The target is an Arm DNA-binding domain-containing protein from Bacteroidales.

Target sequence: MKSTFRILFYVKRDKQKSDGTLPIMCRITIDGQPSRFNTKMSINPKIWDAKTAVAIGKSNEAIEVNALLNEIKTSIHNVYHDLQTKENNVNAERVKNIFLGIDGKNGKIDPLKTEESAPLKLCVQNSQKLSSVSGS

Starting nanobody, numbered sequentially along the chain: QVQLVESGGGLVQPGGSLRLSCAASGFIFRNAVMSWVRQAPGEGFEWVSSIFGSGFKLDGDSAKGRFTTSRDDAKNTLYLQMSNLQPEDTGVYYCATDDNYDDDDDDESWGQGTQVTVSS

Modelled complex:
């Protein structure tokens, strides 16, 4: 039995942060049905190539971001292939939720609890590790 | 309310080891990405590592090969095992949490930090 499976990283150009970086999103598509999540990584738009969906150049930021995106892609591939050996109806949302770790016993976070806070924070966005806030 | 309390910092000689802990409360820990971030004296913040609720880990360049991030969801605790510490690892180490995967907010909660000092 054959299914289609694709992973795409892209940036949200309408969500540029105050330090000038763009957030990186991930889209998982299985059998034409997409699911998306915010990787919580961001990237200097000057080094993001939308055509190839990678950071370009030899800066530490570009090299590290590309390595991290590859790790995410590999992990999502592993989740997908593992589920295919166990379940008949693997979809993109289920792969996403397992990768993120929100596919608990009941699935969703109770909205009555304090809803919080984005996952992976790459405090490194530019040449320095993070748009800096000098400590006092 | 989210609370994150780091501990385990201290003074260590170069080549030494430390284990940091972050006790968490006020949110559904198993659903959150937990991260370590550090700040050296006079510098900006540097991401060290993150671990997803699934157990998937991402390590920054500073952590690869020397630091191991782990979580215990039963104890709501994040750990950082640091080995082969060098003076460049001196700084305040913060625990951070984030469980919002939508594209809107850049909000995360941080602890107060724990000081790590590697004396030369």
């Amino acid at each position: 039995m054959k299914s289609t499976f694709r992973i795409l990283f892209y940036v949200k150009r309408d969500k540029q942060k105050s330090d000038g970086t763009l957030p990186i999103m991930c889209r998982i598509t299985i059998d034409g049905q997409p699911s998306r999540f915010n990787t919580k990584m961001s990237i200097n738009p000057k080094i993001w190539d939308a055509k190839t969906a990678v950071a370009i150049g030899k800066s530490n930021e570009a090299i590290e971001v590309n390595a991290l995106l590859n790790e995410i892609k590999t992990s999502i591939h592993n989740v997908y292939h593992d589920l295919q050996t166990k379940e008949n109806n693997v979809n993109a949302e289920r792969v996403k939720n397992i990768f993120l770790g929100i596919d608990g016993k009941n699935g969703k976070i109770d909205p009555l609890k304090t809803e919080e806070s984005a996952p992976l924070k790459l405090c490194v966005q530019n040449s320095q590790k993070l748009s800096s806030v000098s400590g006092s | 309310q989210v609370q994150l309390v780091e501990s385990g910092g201290g003074l260590v000689q170069p080549g030494g080891s430390l284990r940091l802990s972050c006790a968490a409360s006020g949110f559904i820990f198993r659903n959150a990405v937990m991260s370590w971030v550090r700040q050296a004296p006079g510098e900006g913040f540097e991401w060290v590592s993150s671990i997803f609720g699934s157990g998937f880990k991402l390590d920054g360049d500073s952590a690869k090969g020397r630091f191991t991030t782990s979580r215990d969801d039963a104890k709501n605790t994040l750990y950082l095992q640091m080995s082969n510490l060098q003076p460049e690892d001196t700084g305040v180490y913060y625990c951070a949490t984030d469980d919002n995967y939508d594209d809107d907010d850049d909000d995360e909660s941080w602890g107060q930090g724990t000081q790590v000092t590697v004396s030369s």

Every structure and binding outcome here is a prediction from a modeled interface, not a measurement.

The first mutant is S35D, at a CDR1 serine with no steady target contact. S35D seems to diminish predicted affinity sharply. No reliable complex emerges, perhaps because this usually tucked-in position cannot accommodate a charge.

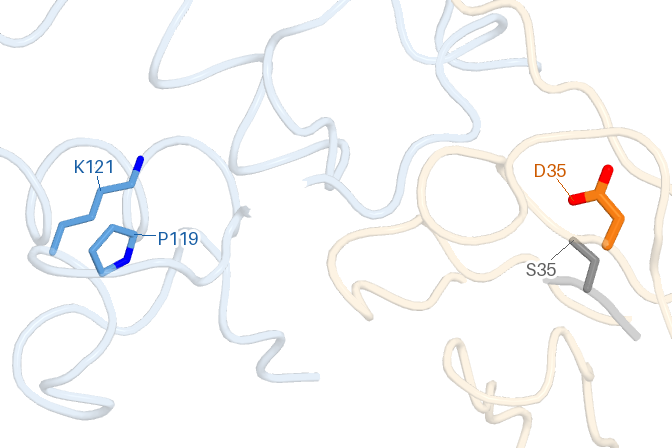
S35D near target P119 and K121, with the old side chain gray, the new one orange and target residues blue. Dashes in these pictures mark polar contacts in a single prediction; the text counts only contacts that most of the models share.

F52Y/Y101D changes two aromatics. F52 in CDR2 rests on target L100, while Y101 in CDR3 contacts target L100, I102 and P119 and hydrogen-bonds to target N38, backbone to backbone. Predicted association is disfavored relative to the running best. The placement becomes uncertain, and either mutation could be bringing unwelcome polarity to a hydrophobic patch.

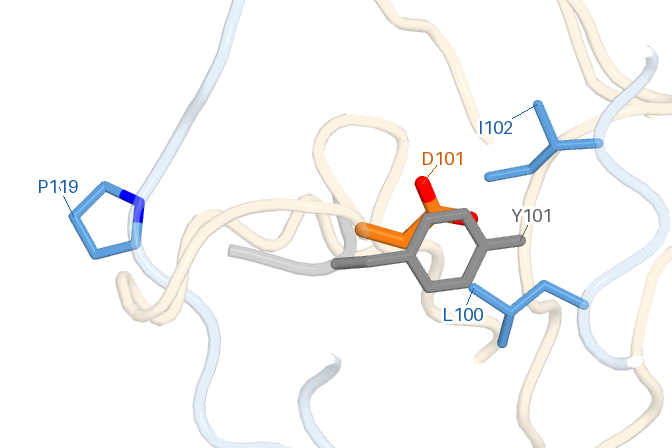
Y101D beside target L100, I102 and P119.

G53D/Y101V replaces that tyrosine again, along with a CDR2 glycine that grazes target L100 and G101. The prediction is a large loss in affinity. Without a dependable pose, I can only suspect crowding by the aspartate or too little reach from the valine.

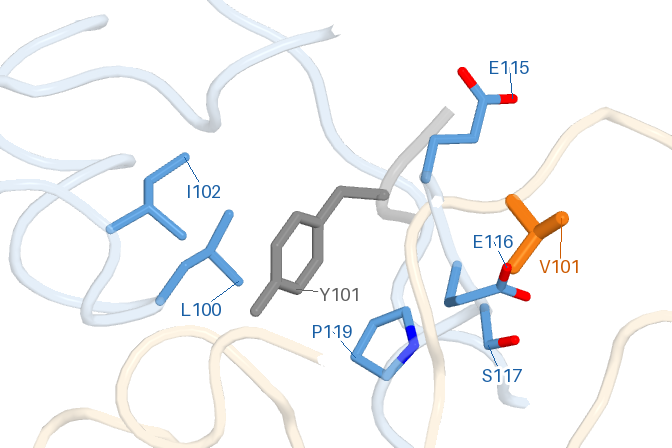
Y101V overlaid on the earlier pose, near target L100, I102 and P119.

S50N/N100G alters a CDR2 serine without steady contacts and a CDR3 asparagine whose backbone hydrogen-bonds to target K40. Against the running best, it likely loses on binding. The model finds no convincing arrangement. Glycine may loosen CDR3, though S50N could equally be responsible.

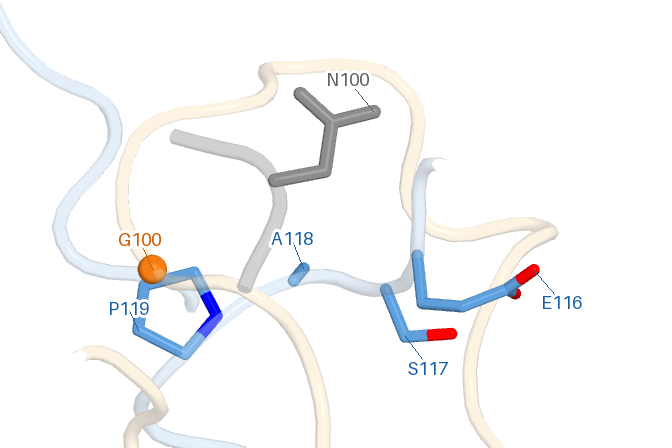
N100G overlaid on the earlier pose, near target residues E116 to P119.

D59Y replaces a CDR2 aspartate that just brushes target E64 and L68. This mutant is predicted to be a stronger binder and becomes the running best. The tyrosine makes equally light contact, but the pose shifts and binder D98 now lies against target K40. Removing a negative charge near target E64 may matter more than adding the ring.

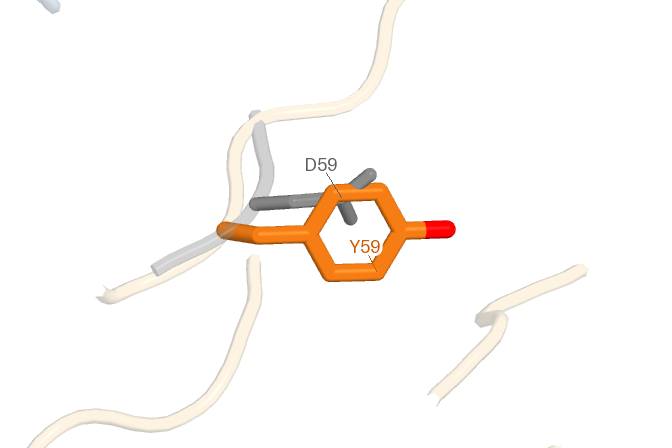
D59Y, with no target residue close enough to draw.

I28K/N100G/D102S combines a CDR1 position lacking steady contacts, the asparagine bonded to target K40, and a CDR3 aspartate that skims target N38 and K108. It seems to diminish predicted affinity greatly. G100 loses the K40 bond, and in the shifted pose binder Y101, D103 and D104 let go of target N38, M25 and K15, respectively. CDR3 appears to have slipped, though no single mutation can be blamed.

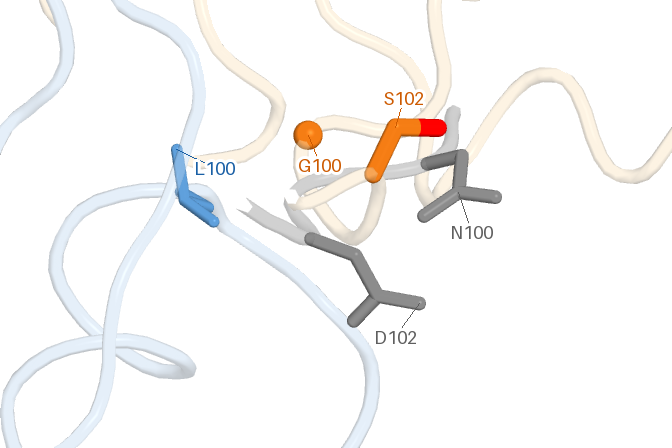
N100G and D102S near target L100, with the old binder overlaid on the new pose.

N100W/D103I changes that asparagine and a CDR3 aspartate that lies against target M25 and salt-bridges to target K12. Modeled association is strongly disfavored relative to the running best. No pose is trustworthy. Isoleucine cannot form the salt bridge, and tryptophan may be too bulky.

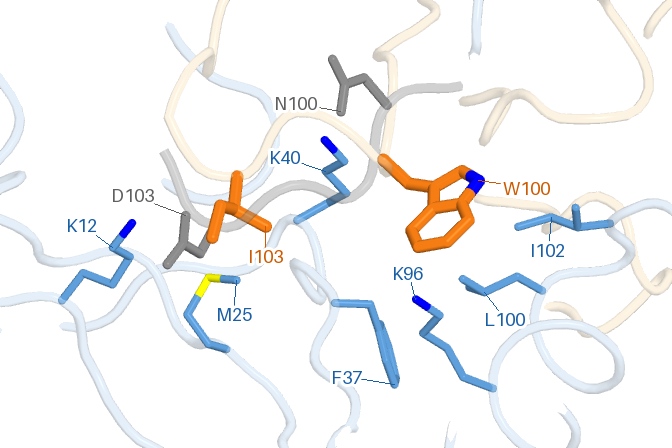
N100W and D103I, with target residues including K12, M25 and K40.

L58I/T97I/D98E involves a CDR2 leucine nestled against target L68, E71 and I72, a CDR3 threonine grazing target L122, and the aspartate salt-bridged to target K40. The result is a large predicted loss in affinity. The complex is poorly defined, so the cause is unclear, but even conservative swaps may upset a close fit.

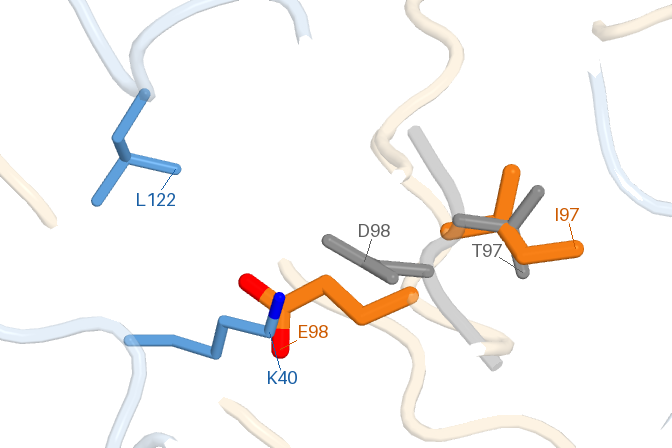
D98E and T97I near target K40 and L122.

F52V/G53Y/Y101L changes three neighbors of target L100, including G53, whose backbone now hydrogen-bonds to that leucine's backbone. Against the running best, it likely loses on binding by a wide margin. No credible docking results. Two rings are lost and another is added where space may be tight.

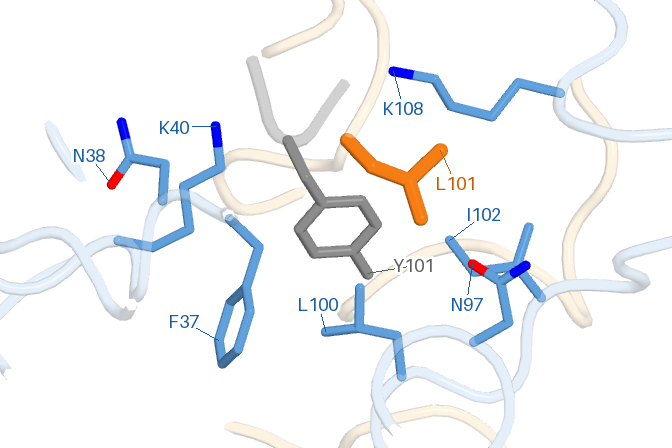
Y101L overlaid on the earlier pose, with target residues including N38, L100 and I102.

Y59L/E108W revisits the position near target E64 and L68 and replaces a CDR3 glutamate that contacts target K121 and L122 and hydrogen-bonds to their backbone. The mutant is a stronger binder in the model, and both mutations join the running best. L59 stays peripheral, while W108 settles against target K40 in a shifted pose. An indole suits the aliphatic stem of a lysine, but its contribution is not isolated.

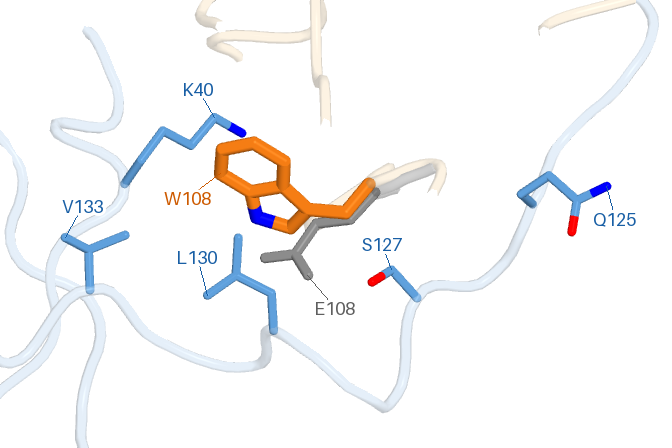
E108W with target residues including K40 and L130, the old binder overlaid on the new pose.

D98Y replaces the aspartate paired with target K40. It seems to diminish predicted affinity markedly. The tyrosine still touches K40, and binder F52 gains target F99 as the pose moves, but the salt bridge is gone. That charge pair probably matters more than extra surface.

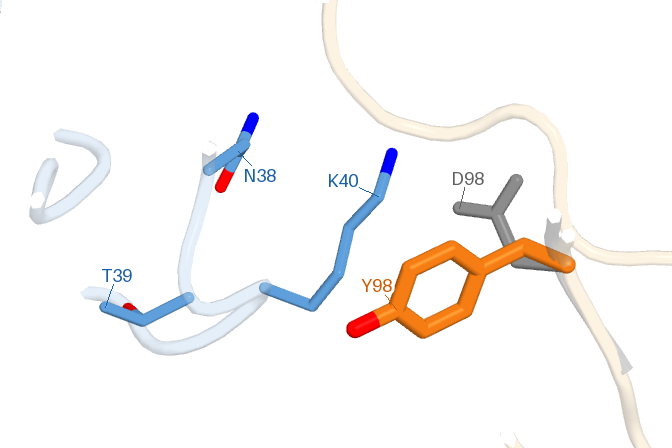
D98Y beside target N38, T39 and K40, with the old binder overlaid on the new pose.

G53Y now comes alone, at the glycine bonded to the backbone of target L100. Predicted association is heavily disfavored relative to the running best. The binder finds no settled position. With the backbones so close there is probably little room for a side chain, which also fits both earlier mutants that replaced G53.

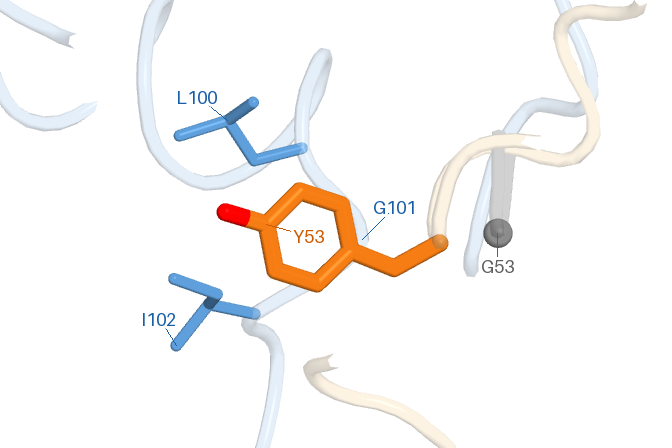
G53Y beside target L100, G101 and I102.

D99W/Y101I changes a CDR3 aspartate with no steady contact and the tyrosine that meets target N38 and L100. The model gives a large loss in affinity. W99 only grazes target D110 and K113. I101 contacts target L100 and I102 but lacks the N38 bond, and binder D103 leaves target K12 and M25. A β-branched residue may distort the loop, although the tryptophan could too.

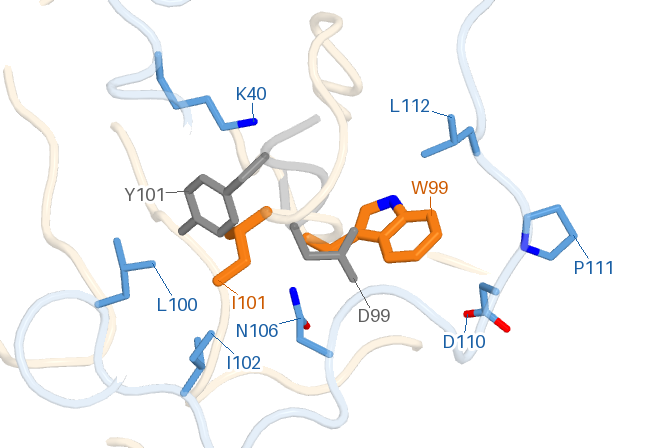
Y101I and D99W with target residues including L100, I102 and D110, the old binder overlaid on the new pose.

R30N/Y101F/D107N alters a CDR1 arginine close to target K105, the same tyrosine, and a CDR3 aspartate salt-bridged to target K121. It likely wins on binding, and all three mutations enter the running best. F101 keeps the N38 bond and contacts target K40, L100 and I102. N30 brushes target L100 and G101, and N107 meets target K113. Binder D103 trades target K12 and M25 for a backbone bond to N38. Relieved repulsion and a more hydrophobic ring could both help.

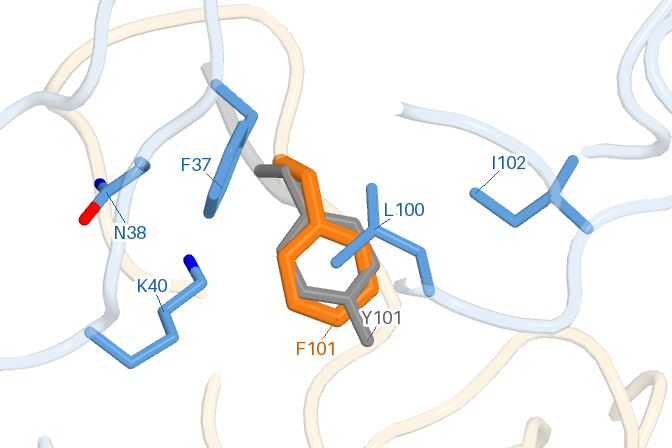
Y101F with target residues including N38, K40, L100 and I102, the old binder overlaid on the new pose.

S54T adds a methyl to a CDR2 serine that touches target F99 and hydrogen-bonds to its backbone. This mutant is predicted to be a much weaker binder than the running best. Threonine keeps both interactions, so local contacts do not explain the drop. The pose shifts, however, bringing new contacts elsewhere while binder F101 loses target I102.

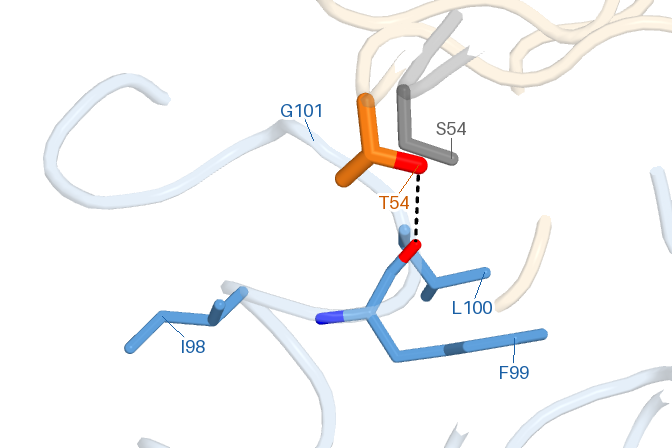
S54T beside target I98, F99, L100 and G101.

The best design overall carries R30N/D59L/Y101F/D107N/E108W. It has a confidently modeled interface and is predicted to bind far better than the start.

Final sequence: QVQLVESGGGLVQPGGSLRLSCAASGFIFNNAVMSWVRQAPGEGFEWVSSIFGSGFKLLGDSAKGRFTTSRDDAKNTLYLQMSNLQPEDTGVYYCATDDNFDDDDDNWSWGQGTQVTVSS

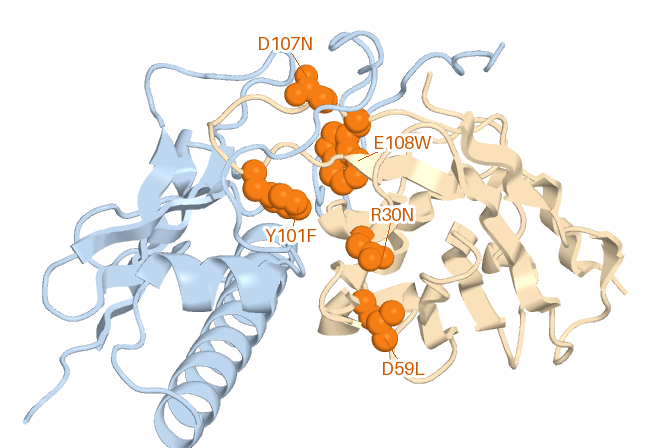
The final complex, with the target pale blue, the binder pale orange and the side chains that differ from the start as orange spheres.

The predictions favor a binder that covers the target's hydrophobic helical surface while gripping the region around its N38 and K40. In CDR2, F56 and L58 together cover target L68, E71, I72 and F99, and F52 rests on target L100. Binder positions 53 and 54 do best as glycine and serine, bonded to the target backbone, and position 59 seems to prefer an uncharged residue near target E64.

In CDR3, the models favor aspartate at 98 to pair with target K40, N100 left in place, and an aromatic at 101 over target L100 and I102, with its backbone bonded to N38. Binder D106 salt-bridges to target K17 and K40, and W108 contacts target K40, P119 and L120. The clearest things to avoid, each predicted to be costly alone, are aspartate at binder position 35, bulk at 53, branching at 54 and trading the charge at 98 for a ring.